User: The target is the ribosome hibernation promoting factor from Myxococcota.

Target sequence: MRINFTFRHLEPSDGIKSYATEKVARLQKFLRAPLTAEVTVATERHLHQVDVSVVCEGQRYAATEESEDMYASIDMVLDKIDRQVRSRKDAETAKMRHAHESVHLGKHGA

Starting minibinder: GPIVVDDDQIPEVYRELMREYERRRRQPGPSELEEKFLRIMRVIMRFLEPDGYDPDNPELRDRLKRWLAYALRLRERIRREQQ

Backbone model:
Amino acid sequence: MRINFTFRHLEPSDGIKSYATEKVARLQKFLRAPLTAEVTVATERHLHQVDVSVVCEGQRYAATEESEDMYASIDMVLDKIDRQVRSRKDAETAKMRHAHESVHLGKHGA
Amino acid sequence: GPIVVDDDQIPEVYRELMREYERRRRQPGPSELEEKFLRIMRVIMRFLEPDGYDPDNPELRDRLKRWLAYALRLRERIRREQQ
């Protein structure tokens, strides 16, 4: 697992890096190959934006999120990434279910 | 006005928000604001998992209160836009 951070309009923060690393590490546990992540943190007035790009086994997942709380933005953006990973898996499961339903439609139509 | 959640309000506020979360997550075609509400609620649920949350840690408790207040503000905005 490799994570690169970019801080825009705020000083680099070890607290933010540590928190985001912990959350990305949880994502890594569900991936069978090492991920590479690019994390950009930006602050503009009262909003904290977090942009994440994850690459694992040639698959790219990206999301952005913002809120009034930096840690909420980190958790919410990683929830978006997690849901993209699950959505890809659900689409694969749906293809398998459709194949089974085609057999049932054959029985049904016969 | 700013919404603030006090320590003694945490259980009731969380239960109220979870009831709304359960109702809304099953509805088709959520708005962008509704999706954000659902997302912060999932974040709160994961944060409260037994292995991670220590209610005696003031930093974690303050973070939870801020997140609950944020979820309440999102719910209020959603209700206004839908009425």

Expert: Every structure and binding outcome here is a computed prediction, and none is a laboratory measurement.

User: The first round is Arg66Val, in binder helix 3. What happens?

Expert: Arg66 forms a salt bridge with target Asp69. The swap is predicted to diminish binding greatly, and the variant cannot be placed reliably on the target. Short, neutral valine probably cannot replace that charge pairing. The starting design remains the template, the best so far, on which each new swap is made.

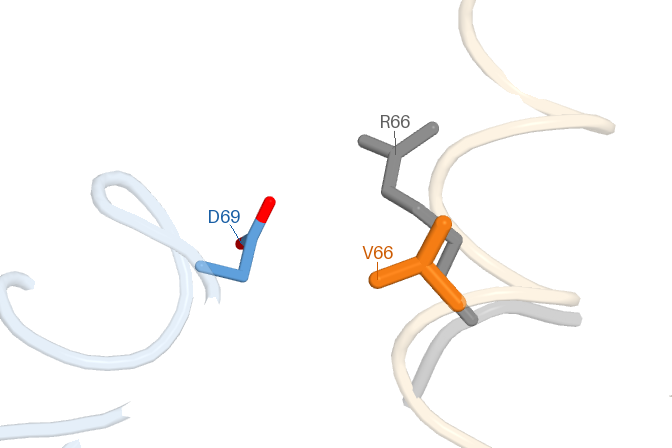
Arg66Val beside target Asp69, with the old side chain gray, the new one orange and target residues blue. The close-ups each come from a single predicted structure, whose polar contacts are dashed; some don't hold up in repeat predictions, and the text doesn't count them.

User: What about Arg63Tyr, in the same helix?

Expert: Arg63 only grazes target Tyr19. The result is a large predicted loss, with no dependable bound arrangement. So faint a contact does not explain it.

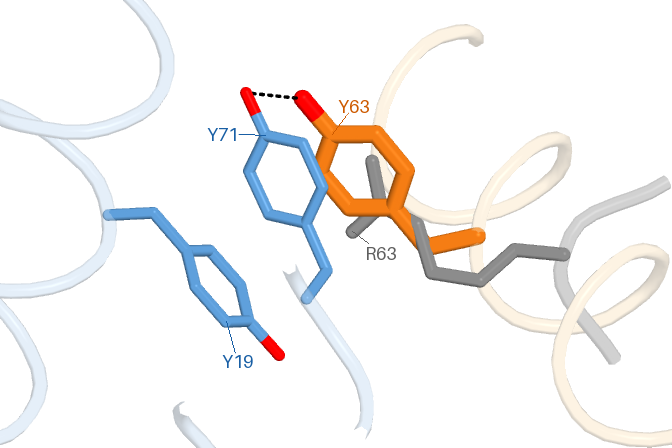
Arg63Tyr with target Tyr19 and Tyr71.

User: How does Val43His fare in binder helix 2?

Expert: Val43 rests against target Asp75 and Met76. With histidine, the design is predicted to bind far worse, and its placement becomes uncertain. A larger, more polar ring may fit poorly where compact valine sits.

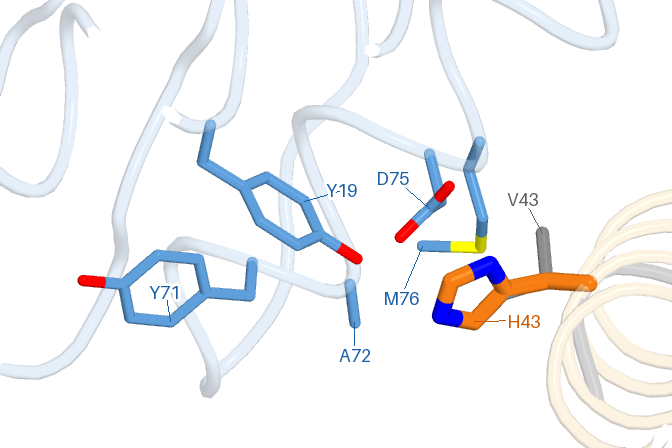
Val43His overlaid on the template's pose, with target Ala72, Asp75 and Met76.

User: And Arg63Asn?

Expert: This again replaces the arginine that brushes target Tyr19. It is predicted to impair binding severely, leaving no trustworthy contacts. Since a large aromatic and a small polar residue fare alike, arginine's charge or its support of the helix may matter.

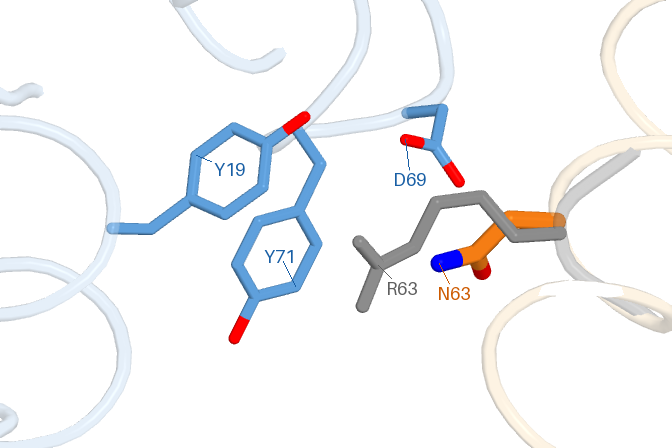
Arg63Asn overlaid on the template's pose, with target Tyr19, Asp69 and Tyr71.

User: What does Ile40Val do?

Expert: Ile40, in binder helix 2, leans on target Met76. The variant is far inferior by the score, and its docking is unresolved. Valine is just one carbon smaller, which suggests that the hydrophobic fit around that methionine has little slack.

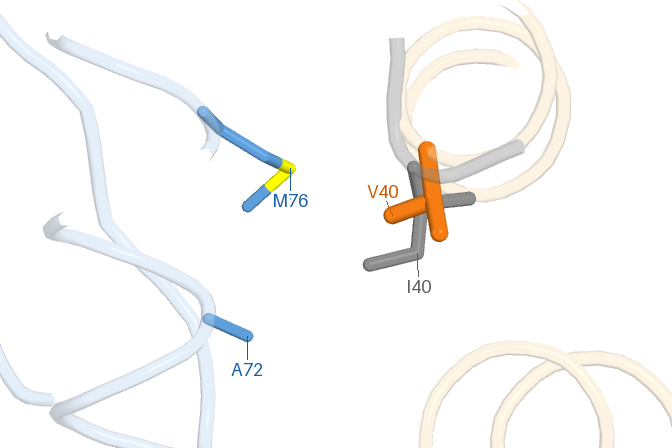
Ile40Val with target Ala72 and Met76.

User: What comes of Arg39His/Tyr70Glu?

Expert: Arg39, in helix 2, makes salt bridges with target Glu65 and Asp79 and lies against Met76, Asp79 and the like-charged Lys80. Tyr70, in helix 3, covers target Ser67 and Met76. Together the swaps bring a steep predicted loss, without a reliable complex. Histidine probably gives up the salt bridges, while glutamate puts charge near methionine, but their effects cannot be separated.

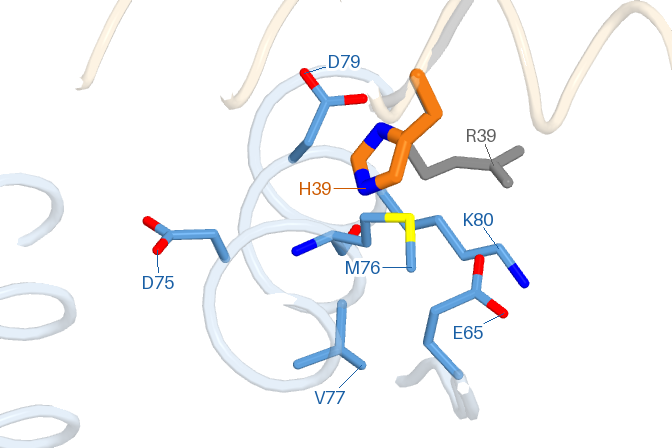
Arg39His overlaid on the template's pose, with target Glu65, Met76, Asp79 and Lys80.

User: How about Lys36His, in helix 2?

Expert: Lys36 pairs with target Glu65, hydrogen-bonds to the target backbone at Glu66 and touches its Met76. Histidine is predicted to diminish binding, and its contacts are uncertain. Being shorter and mostly neutral, it likely serves this acidic strand less well.

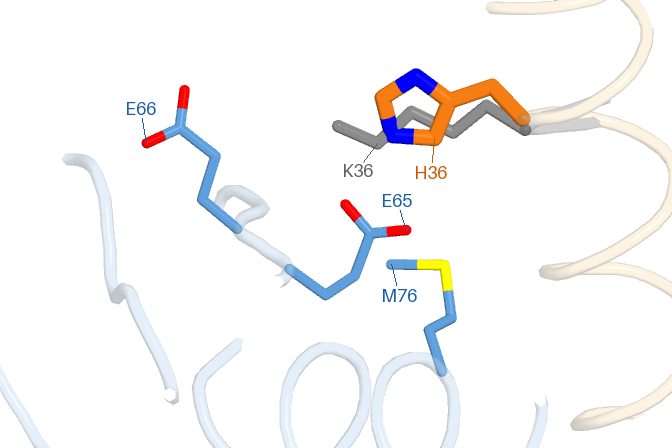
Lys36His overlaid on the template's pose, with target Glu65, Glu66 and Met76.

User: What happens with Arg39Glu/Arg63Lys?

Expert: Arg39 bridges target Glu65 and Asp79, while Arg63 skims target Tyr19. This variant is predicted to bind much worse and has no clear position on the target. Glutamate facing acidic residues suggests repulsion, although the change at binder position 63, already sensitive by itself, may contribute.

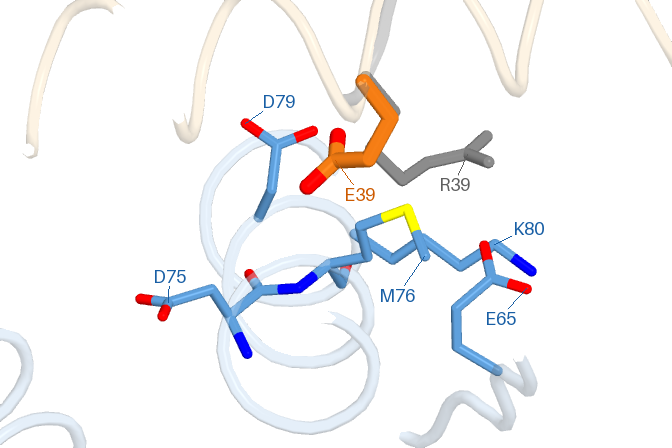
Arg39Glu overlaid on the template's pose, with target Glu65, Met76, Asp79 and Lys80.

User: And Arg42Asn/Arg66Val?

Expert: Arg42, in helix 2, pairs with target Asp79 and lies against the similarly positive target Arg83. Arg66 pairs with target Asp69. The predicted loss is large, and the bound geometry is doubtful. Arg66Val alone is already very costly, so this says little about asparagine.

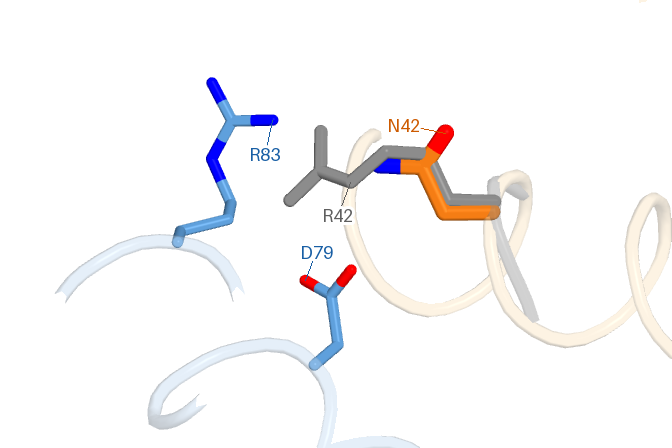
Arg42Asn overlaid on the template's pose, with target Asp79 and Arg83.

User: What does Lys36Arg/Tyr70Thr give?

Expert: Lys36 engages target Glu65 and Glu66, Tyr70 meets target Ser67, and both reach target Met76. The pair is predicted to impair binding heavily, with no credible pose to inspect. Arginine keeps the charge but changes its geometry, and threonine removes a broad ring. Either could be responsible.

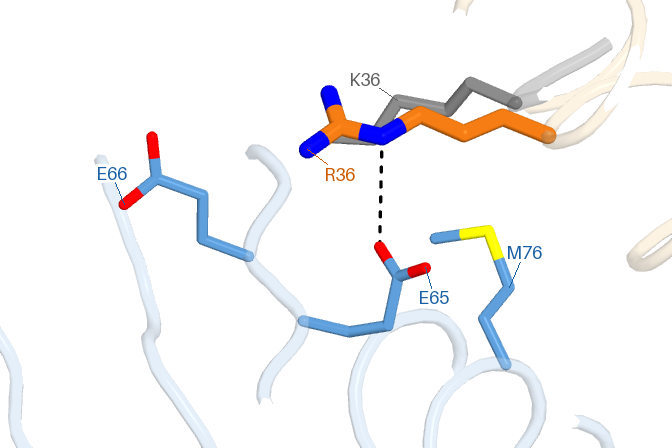
Lys36Arg with target Glu65, Glu66 and Met76.

User: What about Pro50Val?

Expert: Pro50, at the end of binder helix 2, has no lasting contact with the target. The swap is predicted to boost binding greatly. Val50 itself only brushes target Arg26, but the neighboring binder loop residue Asp51 gains salt bridges with target Lys23 and Arg26, while also nearing the like-charged target Asp75. Removing proline's backbone constraint may let the loop reach this basic patch. This variant becomes the template.

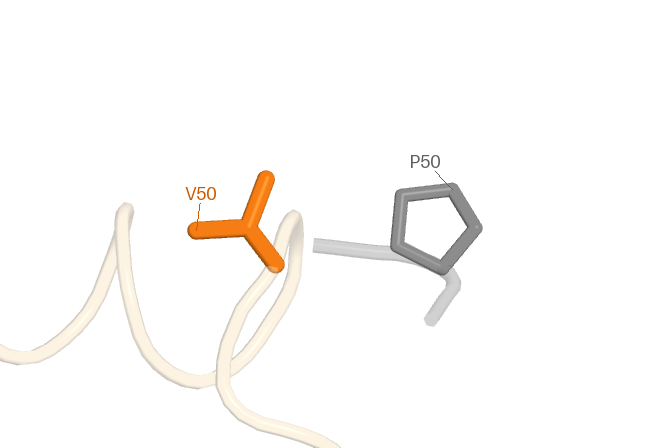
Pro50Val with the old binder overlaid on the new pose, and no target residue near enough to draw.

User: How does Arg63Pro/Tyr70Glu compare with that template?

Expert: Arg63 still grazes target Tyr19, and Tyr70 rests on target Ser67. The variant is far inferior by the score and cannot be positioned with confidence. Proline may disrupt helix 3, and glutamate may be repelled by the acidic target surface nearby, but neither is isolated here.

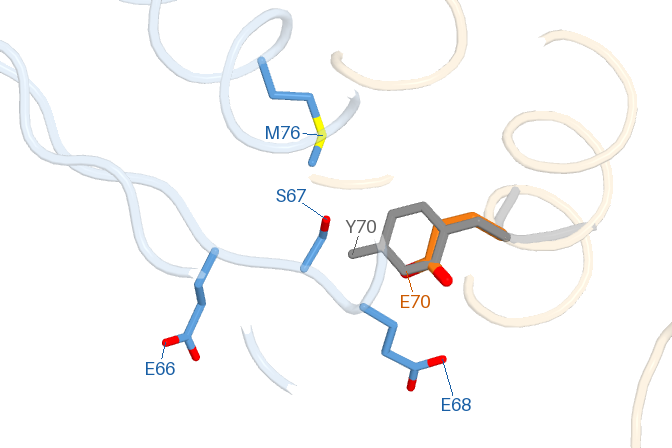
Tyr70Glu overlaid on the template's pose, with target Glu66, Ser67, Glu68 and Met76.

User: And Lys36Leu?

Expert: Lys36 holds target Glu65 and the backbone of target Glu66. Leucine brings a large predicted loss, and the interface is no longer well defined. Its side chain can form neither a salt bridge nor a hydrogen bond, so, like histidine, it points to a need for lysine's charged tip.

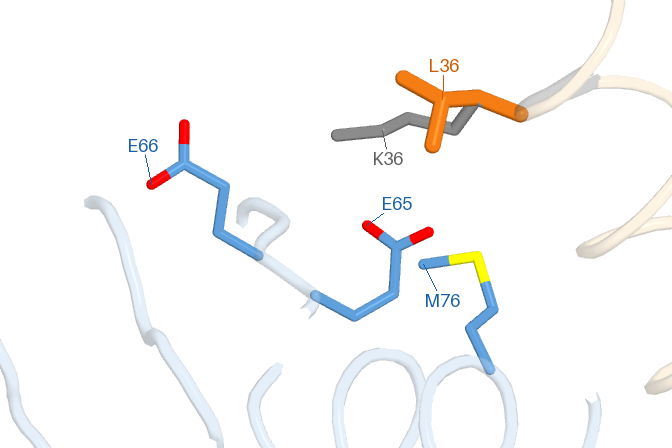
Lys36Leu overlaid on the template's pose, with target Glu65, Glu66 and Met76.

User: What follows from Arg39Ser/Arg66Leu?

Expert: In this template, Arg39 pairs with target Glu65 and stretches across target Met76, Asp79 and Lys80, while Arg66 pairs with target Asp69. The design is predicted to bind far worse. Ser39 keeps only the contact with target Met76, and Leu66 scarcely reaches target Asp69. Lost salt bridges and reduced packing are the likely causes, in unknown shares.

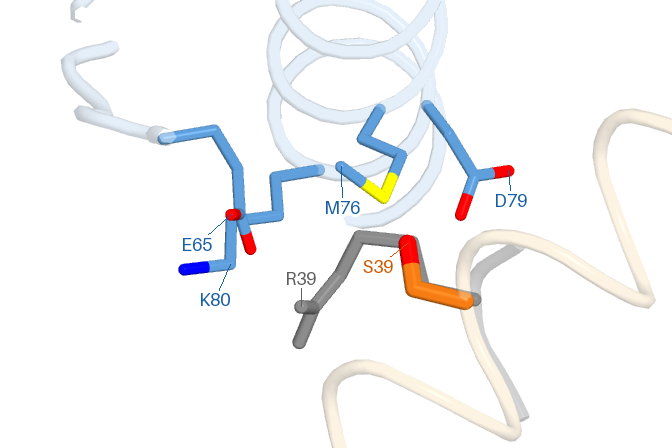
Arg39Ser with target Glu65, Met76, Asp79 and Lys80.

User: What does Met45Arg do?

Expert: Met45, in binder helix 2, makes no persistent target contact. Arginine is predicted to improve binding, and it joins the template. It makes no persistent contact either, so the interface does not explain the gain. A charged side chain might simply suit that spot on the binder better.

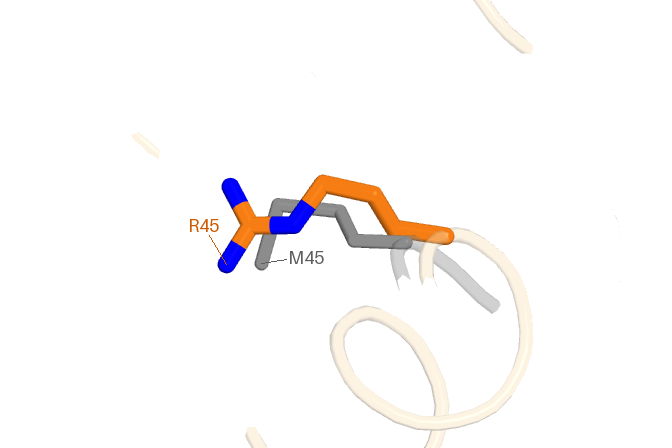
Met45Arg, with no target residue near enough to draw.

User: How about Arg42Glu/Arg46Glu?

Expert: Both sit in helix 2, where Arg42 pairs with target Asp79 beside target Arg83, and Arg46 now lies near target Arg26. Reversing both charges is predicted to diminish binding sharply, leaving the pose uncertain. Any relief of repulsion between arginines is probably outweighed by placing acids near target Asp79, though neither swap can be singled out.

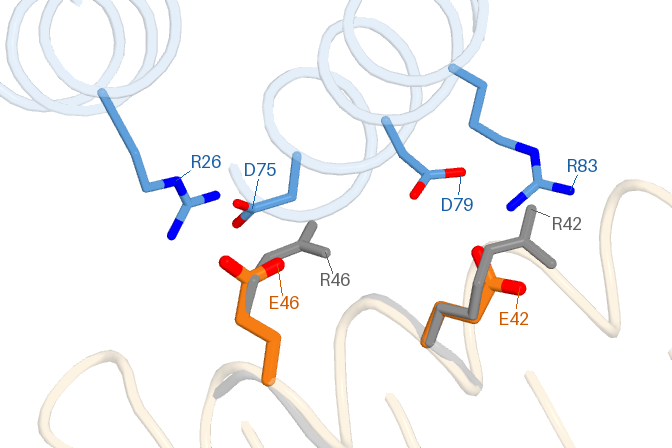
Arg42Glu/Arg46Glu overlaid on the template's pose, with target Arg26, Asp75, Asp79 and Arg83.

User: And Tyr70Phe/Ile78Val, in helix 3?

Expert: Tyr70 now lies against target Ser67 and Glu68, while Ile78 has no consistent target partner. The result is a predicted gain, and both swaps enter the template. Phe70 contacts target Ser67 and Met76, binder Lys36 regains its contact with that methionine, and Val78 still has no partner. Dropping the hydroxyl may let the ring settle toward the methionine, but Val78 could also contribute.

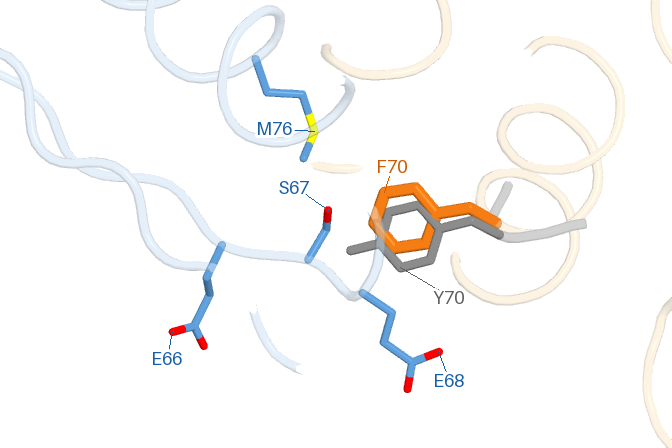
Tyr70Phe with target Glu66, Ser67, Glu68 and Met76.

User: What happens with Arg42Tyr?

Expert: Arg42 still bridges to target Asp79 and leans on target Arg83. Tyrosine is predicted to impair binding. Its ring touches target Asp79 without a salt bridge, and binder Arg39 now sits near target Arg83 instead of Lys80. Packing apparently cannot make up for the missing charge pair.

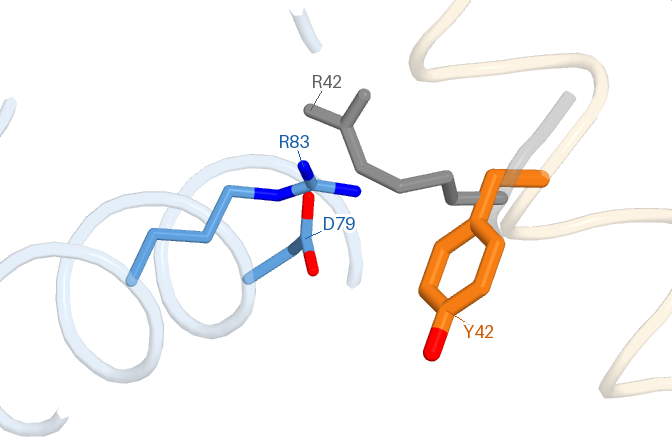
Arg42Tyr with target Asp79 and Arg83.

User: And Arg42Leu?

Expert: The template retains Arg42, against target Asp79 and Arg83. With leucine, it is predicted to bind worse. Leu42 only skims target Arg83, which binder Arg39 again approaches. Both neutral replacements suggest that the salt bridge is worth the cost of a neighboring positive charge.

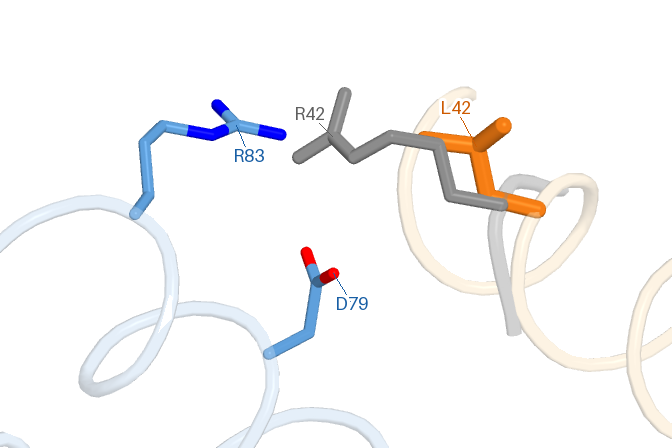
Arg42Leu with target Asp79 and Arg83.

User: Which design comes out best overall?

Expert: It carries Met45Arg/Pro50Val/Tyr70Phe/Ile78Val, is predicted to bind far better than the start and has a confidently modelled interface.

Final sequence: GPIVVDDDQIPEVYRELMREYERRRRQPGPSELEEKFLRIMRVIRRFLEVDGYDPDNPELRDRLKRWLAFALRLRERVRREQQ

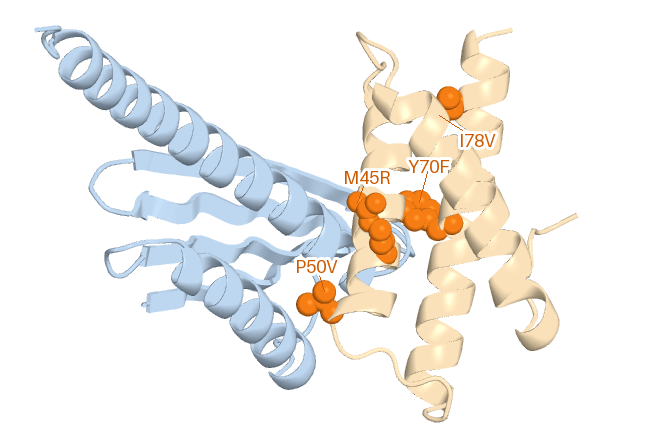
The whole final complex, with the target pale blue, the binder pale orange and side chains that differ from the start as orange spheres.

User: What does this target want from a binder?

Expert: The predictions favor close hydrophobic packing around target Met76, supplied by binder Ile40, compact Val43 and an aromatic ring at position 70. Alongside them, binder Trp67 covers target Tyr71 and Ala72 and hydrogen-bonds to target Asp69.

Around that center, they favor long, positive side chains facing the target's acids: binder Lys36 and Arg39 for Glu65, Arg42 for Asp79, Arg66 for Asp69 and Arg73 for Glu68. The target's Lys23 and Arg26 take the opposite charge, which binder Asp51 presents when valine replaces proline at position 50. Arginine is also favored at binder positions 45 and 63, for reasons the contacts leave open.

The changes to avoid, by these predictions, are neutralizing or reversing the binder's salt-bridging charges, trimming Ile40, putting a bulky polar residue at position 43 and probably removing the ring at position 70, although that evidence comes only from paired swaps.